# Designing a minibinder against an alphaproteobacterial lipoprotein

The target is a lipoprotein from Alphaproteobacteria, or possibly one domain of it: MKNLIKKGPVIRAFFFSSLFIFYSCSHSKNTEQNLNFFSDQQKSNVEIFTVRDFYTQGKYQLYFDVFNKNEDVTIGRMAIYIFNKDCDDVPDDAKSNNILYSNHVFIGPYKNGVITFFPRKRLKCYTVKGFEKYL

The starting binder is: QRYRSFRFTEEENYLFDAFILVRNYRRNRDNPYYRDALSPEEYRTLKRRSREFLRLARKNPRARRYLRFFFRR

The two are predicted to dock like this:
């Protein structure tokens, strides 16, 4: 019962779903500007279970350890809001003008992954802005 | 939700990668769509590195505090 065996039927279903998307493209031109990003539901299906930072060979790195619980979208990139104050002083899901984008990744359905950021300095608190779809 | 980062050494980070992969494999092995399936040999290797991380955490207060939070979740 390998995940590879089930990919074939899922791929065919995704192709048919793409055909249905073509039929609806003429109705929602303004909503297409957000098609490259995860919906709120898709965002909620990304589990972030650890956030770690470290130095290696003089390079400062920030890792988000994630699990993609979505069945139909692949994570291509992550964006976060950055706060230079203690997280106890940051409201949940707060936004800021300081946005950092991750490396490009390929974290498919039901996969673990590490999303890497390269901030200039250690920062105190982060919230999730969103996820970009691969492709 | 709001996130803080935990500072890791290079060794802690290397070993923690194995700990996370083993934990997520165990949590998800009954899911037929789980993409990170491991061969028995890969799993055995990762388990050894995961145990090395746990031994390190028993001696390192920083790592032990982080593991306490992780295990409670």
């Amino acid at each position: 019962m390998k995940n590879l065996i089930k990919k074939g039927p899922v791929i065919r279903a995704f192709f048919f779903s793409s055909l249905f998307i073509f039929y609806s493209c003429s109705h929602s031109k303004n909503t297409e500007q957000n098609l490259n990003f995860f919906s709120d539901q898709q965002k909620s299906n990304v589990e972030i279970f650890t956030v770690r930072d470290f130095y290696t060979q003089g390079k400062y790195q920030l890792y988000f350890d994630v699990f993609n619980k979505n069945e139909d979208v692949t994570i291509g990139r992550m964006a976060i809001y950055i706060f230079n104050k203690d997280c106890d002083d940051v409201p949940d899901d707060a936004k800021s003008n300081n946005i950092l984008y991750s490396n490009h990744v390929f974290i498919g359905p039901y996969k673990n992954g590490v999303i890497t950021f390269f901030p200039r300095k250690r920062l105190k608190c982060y919230t999730v802005k969103g996820f970009e779809k691969y492709l | 939700q709001r996130y803080r980062s935990f500072r890791f050494t290079e060794e802690e980070n290397y070993l923690f990668d194995a700990f996370i992969l083993v934990r997520n494999y165990r949590r998800n092995r009954d899911n037929p769509y789980y993409r990170d399936a491991l061969s028995p040999e890969e799993y055995r290797t990762l388990k050894r590195r995961s145990r090395e991380f746990l031994r390190l955490a028993r001696k390192n207060p920083r790592a032990r505090r982080y593991l306490r939070f992780f295990f409670r979740r």

Every structure and binding outcome here comes from computation, and nothing has been measured.

1. What happens when the binder takes L to F at position 21 and R to L at position 35? The pair is predicted to be harmless, with no real gain, so the starting design remains the parent. L21, in the first helix, only grazes target N112, and R35, in a loop, rests against target K111. Neither new side chain keeps a lasting contact, which suggests that the old contacts matter little.

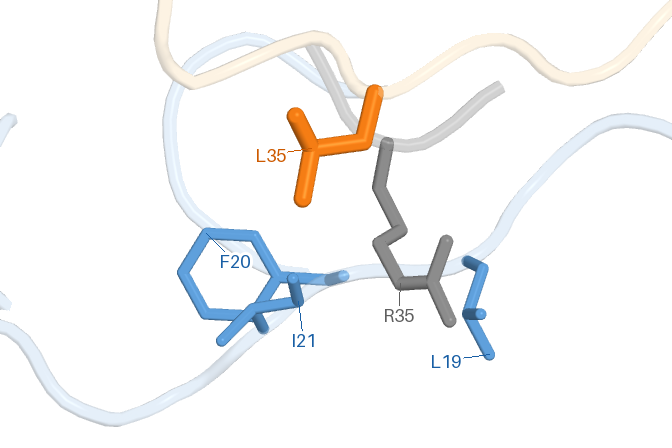
R to L at position 35 near target L19, F20 and I21, with the old binder laid onto the new pose (old side chain gray, new one orange, target residues blue). Only one of the repeated predictions is pictured each time, with dashes for its possible hydrogen bonds; the discussion ignores those that don't recur across predictions.

2. What about S to L at position 5 and N to L at position 13? This step is predicted to impair binding severely. In the parent, loop residue S5 lies against target V51, R52 and D53 and hydrogen-bonds to D53, while N13, in the first helix, hydrogen-bonds to target R52. Leucine's side chain can form neither bond, but the variant cannot be placed reliably, so the cause is uncertain.

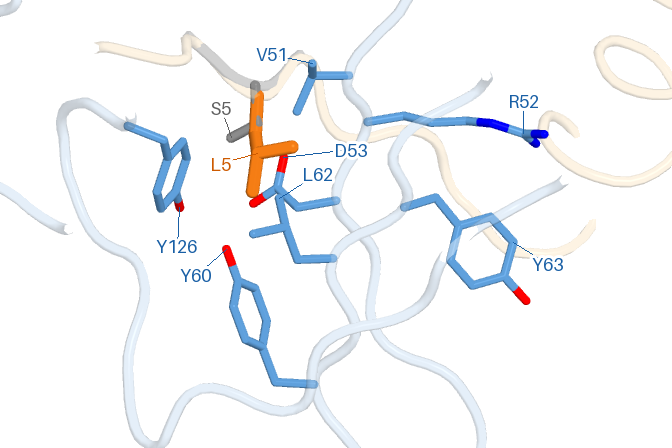
S to L at position 5 near target V51, R52 and D53, with the variant laid onto the parent's pose.

3. How does the binder fare with F to L at position 8 and R to K at position 35? Predicted binding improves, and this becomes the parent. Like the phenylalanine, loop residue L8 leans on target R52 and pairs its backbone with target D53. K35 keeps the contact with target K111 and adds backbone hydrogen bonds to Y110 and K111, though binder F70 leaves target F49. The new bonds may help, but neither replacement is tested alone.

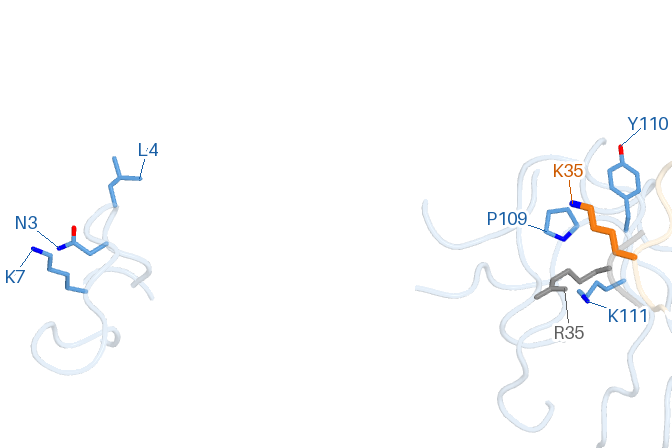
R to K at position 35, with target P109, Y110 and K111.

4. What follows from S to P at position 5 and Y to W at position 66? Binding is predicted to diminish sharply. P5 reaches target L62 but gives up the serine's hydrogen bonds to target D53 and R122. Position 66, in the third helix, has no lasting contact with either side chain. The binder also moves, and its Q1 and R2 lose their hold on target D93 and C87, respectively, which may contribute.

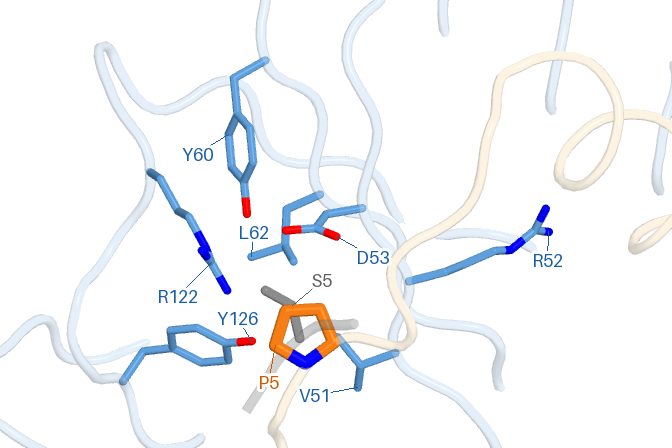
S to P at position 5, with target D53, L62 and R122.

5. What do I to V at position 20 and N to F at position 28 do? They are predicted to be very harmful. Both sit in the first helix, where I20 brushes target T50 and D65, and N28 brushes target F67. The variant has no dependable docking, and such light contacts do not explain so large a loss.

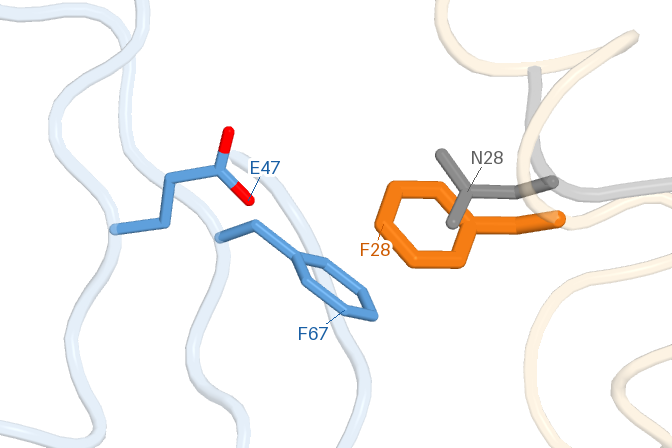
N to F at position 28, with target E47 and F67.

6. How about L to V at position 8 with Y to A at position 33? This combination is predicted to impair binding. V8 keeps the backbone bond to target D53, but its shorter side chain touches F54 instead of R52. Loop residue 33 still meets target Y110 as alanine, while nearby binder D36 loses its salt bridge to target K111 and hydrogen bond to N112. Either loop could be responsible.

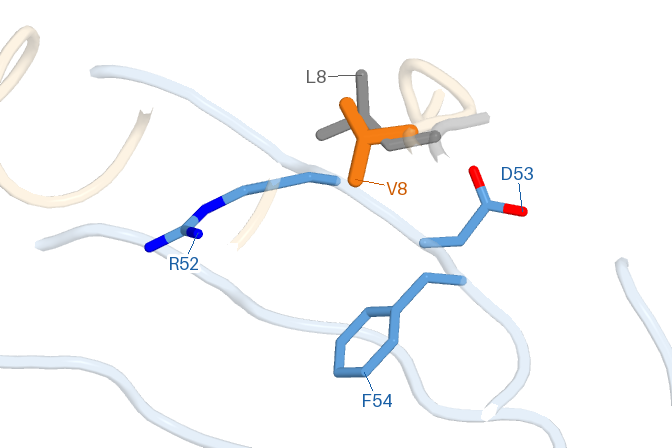
L to V at position 8, with target R52, D53 and F54.

7. What if S to P at position 5 comes with N to F at position 28? A large drop in binding is predicted. P5 adds contacts with target L62 and Y126 while losing the serine's hydrogen bonds, and F28 settles against target F67. Binder D36 again loses its polar links to target K111 and N112. In this setting, the extra nonpolar contact apparently does not make up for what is lost.

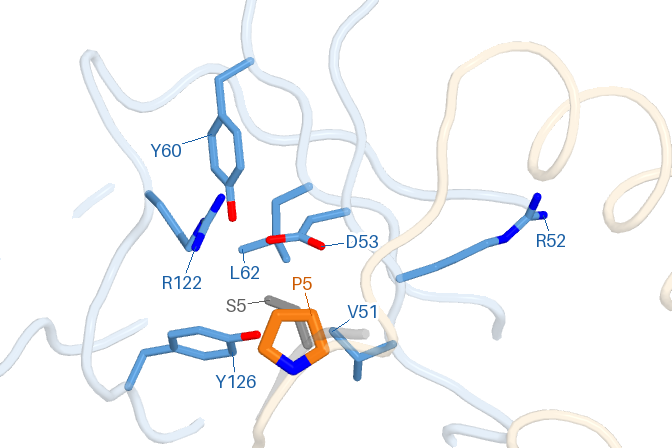
S to P at position 5, with target D53, L62 and Y126.

8. What is the effect of F to L at position 16 and N to D at position 60? Predicted binding diminishes. F16, in the first helix, covers target T50 and R52, whereas leucine only skims R52. Loop position 60 stays clear of the target either way, and binder D36 lets go of target K111 and N112. The broad ring may suit this surface better, although the added negative charge could also play a part.

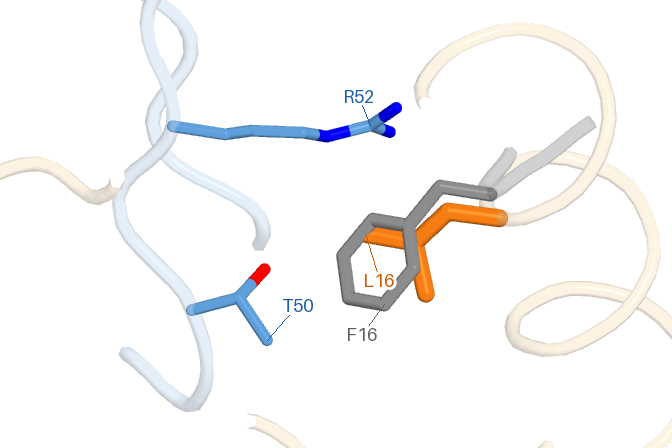
F to L at position 16, with target T50 and R52.

9. What comes of D to G at position 17 and D to E at position 36? The step is predicted to be strongly harmful. Glycine removes the salt bridge from D17 to target R52 and may loosen the first helix. E36 keeps the negative charge but hardly reaches target K111 and N112, where D36 has a salt bridge and hydrogen bonds. Contacts around binder R4 and S5 also rearrange, so the damage cannot be assigned to one site.

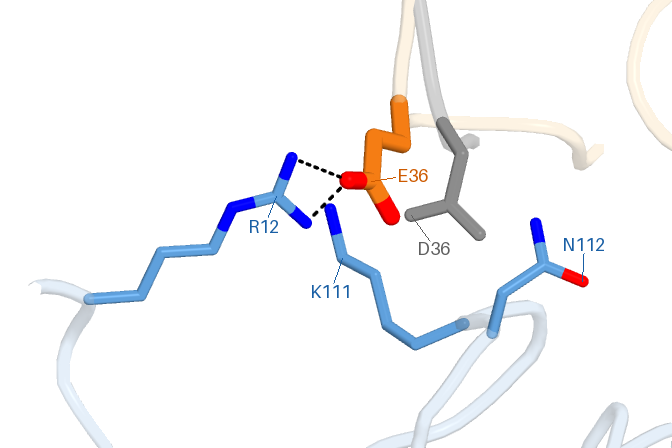
D to E at position 36, with target R12, K111 and N112.

10. Where do E to M at position 10 and Y to A at position 33 lead? They are predicted to impair binding heavily, and no reliable complex emerges. E10, early in the first helix, hydrogen-bonds to target T56, a role that methionine fills poorly. Alanine removes the ring that lies against target Y110. Since A33 also appears in the milder setback of step 6, it may share the blame.

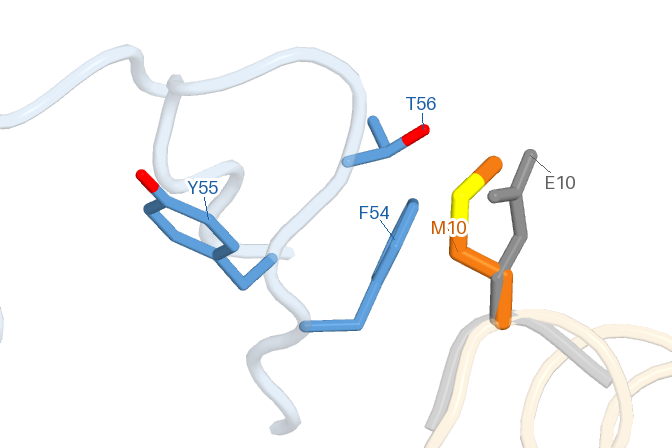
E to M at position 10 near target F54, Y55 and T56, with the variant laid onto the parent's pose.

11. What results from N to I at position 24 and N to F at position 28? Together they are predicted to boost binding, and the variant becomes the parent. I24 keeps the asparagine's contacts with target F49 and N112 and adds F67. One helical turn along, F28 spreads across target F49, F67 and K69. Nonpolar side chains plausibly suit this aromatic patch, but F28 accompanies predicted losses in steps 5 and 7, so any benefit seems to depend on its partners.

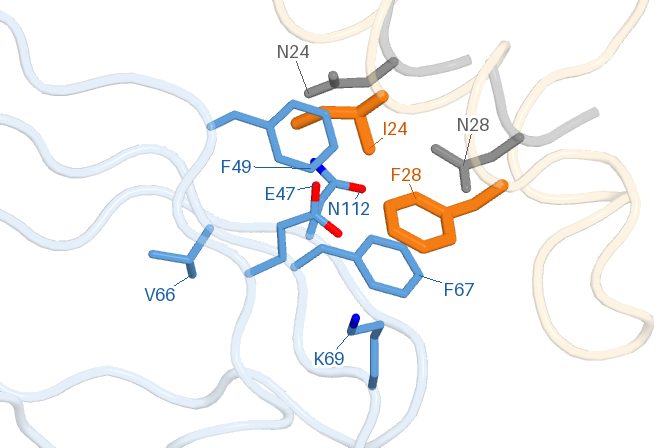
N to I at position 24 and N to F at position 28, with target F49, F67, K69 and N112.

12. How do R to E at position 62 and Y to W at position 66 play out? Binding is predicted to diminish greatly. In the third helix, R62 has no lasting target contact and Y66 rests on target T50. The variant docks differently: E62 meets target L4, W66 loses T50, and binder I24 leaves target F49 and F67. The charge reversal might favor this arrangement, but its effect is not isolated.

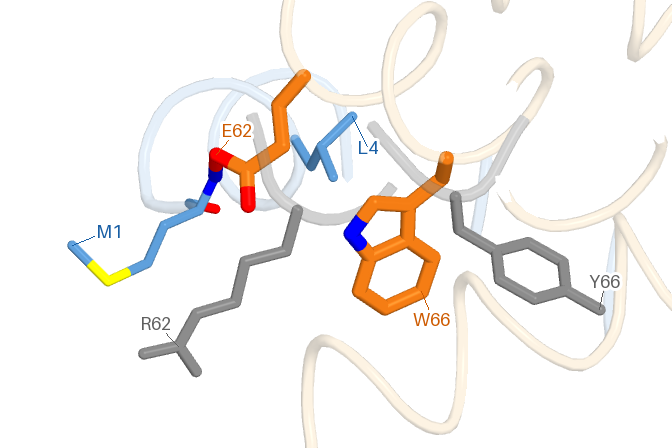
R to E at position 62 and Y to W at position 66 near target M1 and L4, with the old binder laid onto the new pose.

13. What happens with Y to A at position 3 and L to I at position 8? The prediction is a severe impairment of binding. Y3, in the opening loop, nestles among target I48, V51 and V128 and pairs its backbone with Y126. Alanine reaches only I48 and T50, and the binder slides, losing contacts at its Q1, R2 and R4. I8 keeps the leucine's contacts and adds target F54, so the missing tyrosine is the likelier cause.

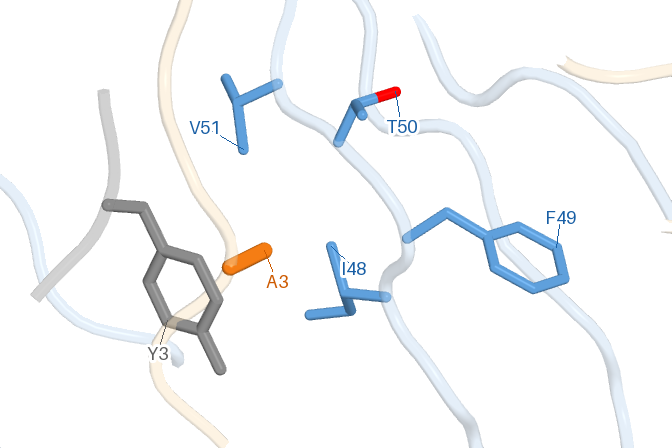
Y to A at position 3 near target I48, T50 and V51, with the old binder laid onto the new pose.

14. And Y to I at position 3 with F to N at position 28? These replacements are predicted to do great harm to binding, leaving no trustworthy placement. Isoleucine is nonpolar but lacks the tyrosine's reach and flat face, while asparagine withdraws the ring from target F49, F67 and K69. Aromatic contacts at both sites are at stake, and their shares cannot be separated.

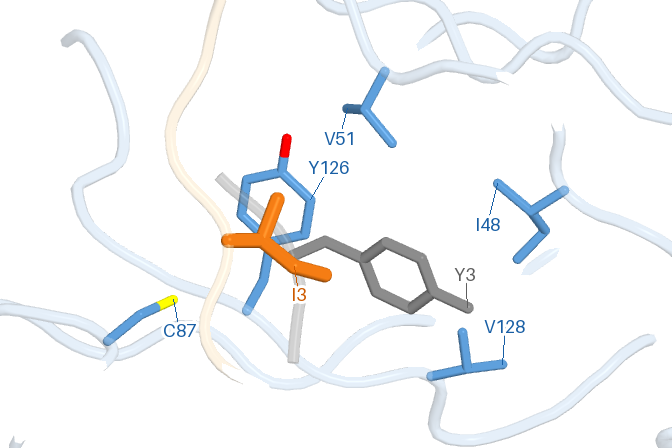
Y to I at position 3 near target I48, V51 and V128, with the variant laid onto the parent's pose.

15. What do S to P at position 5 and Y to W at position 66 do to the present parent? They are predicted to be helpful, and both are carried forward. P5 trades the serine's hydrogen bonds and its contacts with target V51 and R52 for L62 and Y126, while still touching D53. W66 rests on target T50, as the tyrosine does. This parent differs from that of step 4 only by I24 and F28, which may steady the binder enough to accommodate the same pair.

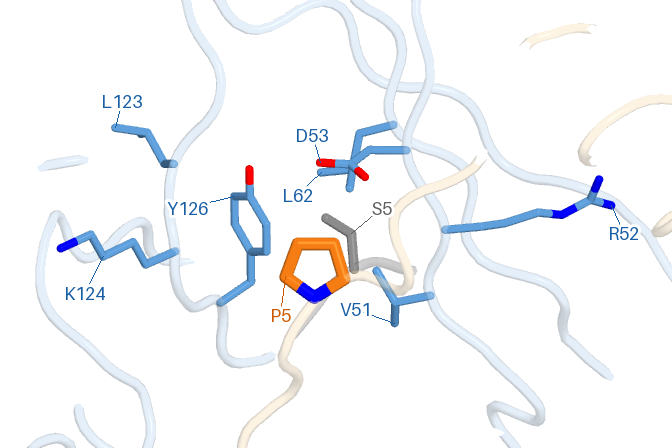
S to P at position 5, with target D53, L62 and Y126.

16. What about R to E at position 2 and L to T at position 8? Predicted binding is badly impaired, with no credible docking. R2 forms a salt bridge with target D92 and hydrogen-bonds to the backbone of C87 and V90. Glutamate cannot donate those bonds and would probably be repelled by this acidic region. Threonine also shortens the side chain that leans on target R52, which may add to the loss.

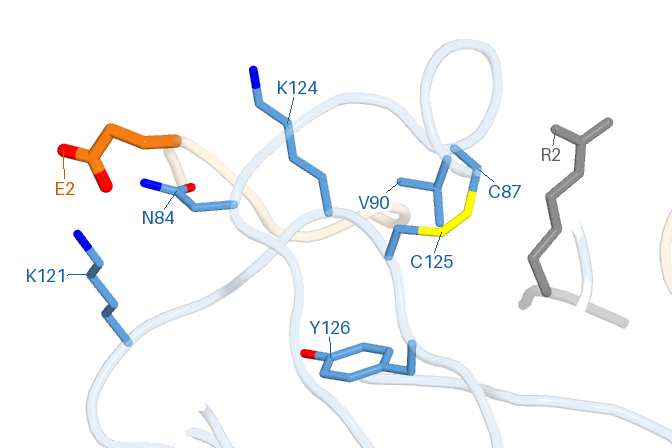
R to E at position 2 near target C87 and V90, with the variant laid onto the parent's pose.

17. How does the binder respond to P to S at position 5 and F to L at position 6? The step is predicted to leave binding about the same, and the parent stays. S5 gives up target L62 and Y126 but regains V51, R52 and the hydrogen bond to D53. L6 keeps the backbone bonds to target V51 and D53. Position 6 seems to work through its backbone, and proline appears not to be essential at position 5.

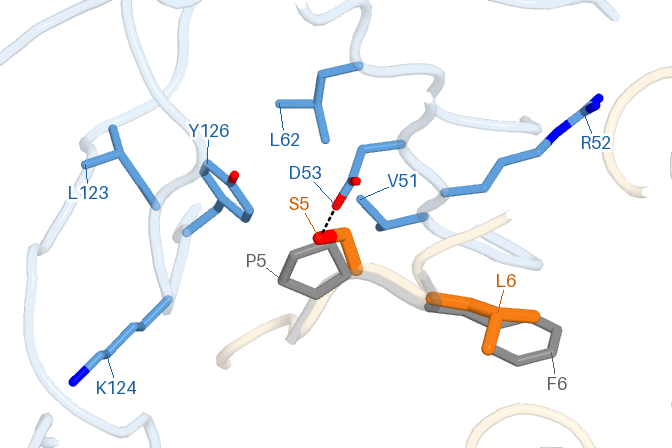
P to S at position 5 and F to L at position 6, with target V51, D53, L62 and Y126.

The best design comes from step 15. It carries P5, L8, I24, F28, K35 and W66, has a confidently modelled interface, and is predicted to bind far better than the start. Its sequence is: QRYRPFRLTEEENYLFDAFILVRIYRRFRDNPYYKDALSPEEYRTLKRRSREFLRLARKNPRARRWLRFFFRR

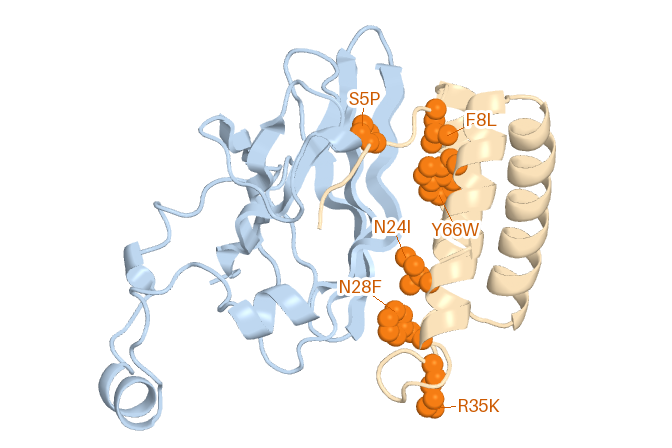
The final complex, with the target pale blue, the binder pale orange and side chains that differ from the start as orange spheres.

What does this target want from a binder? The predictions favor an opening loop that pairs its backbone with target V51, D53 and Y126. Its positive R2 and R4 meet the acidic target residues D86, D88 and D92, and the aromatic Y3 fits among target I48, V51 and V128. Position 5 takes serine or proline, depending on context, and leucine at position 8 features in the best designs.

Along the first helix, the predictions favor polar E10 beside target T56, with N13, F16 and the acidic D17 gathered around target R52. Farther along, nonpolar I24 and aromatic F28 together cover target F49 and F67. In the next loop, binder Y33 and Y34 rest on target Y110 and F67, respectively.

The replacements to avoid, on these predictions, reverse the charge at binder position 2 or 62, shrink the rings at 3, 16 or 33, or remove the polar groups at 10, 13 or 17. Each is seen only alongside a second replacement, and the same pair can be predicted to harm one parent and help another, so combinations deserve checking afresh whenever the parent changes.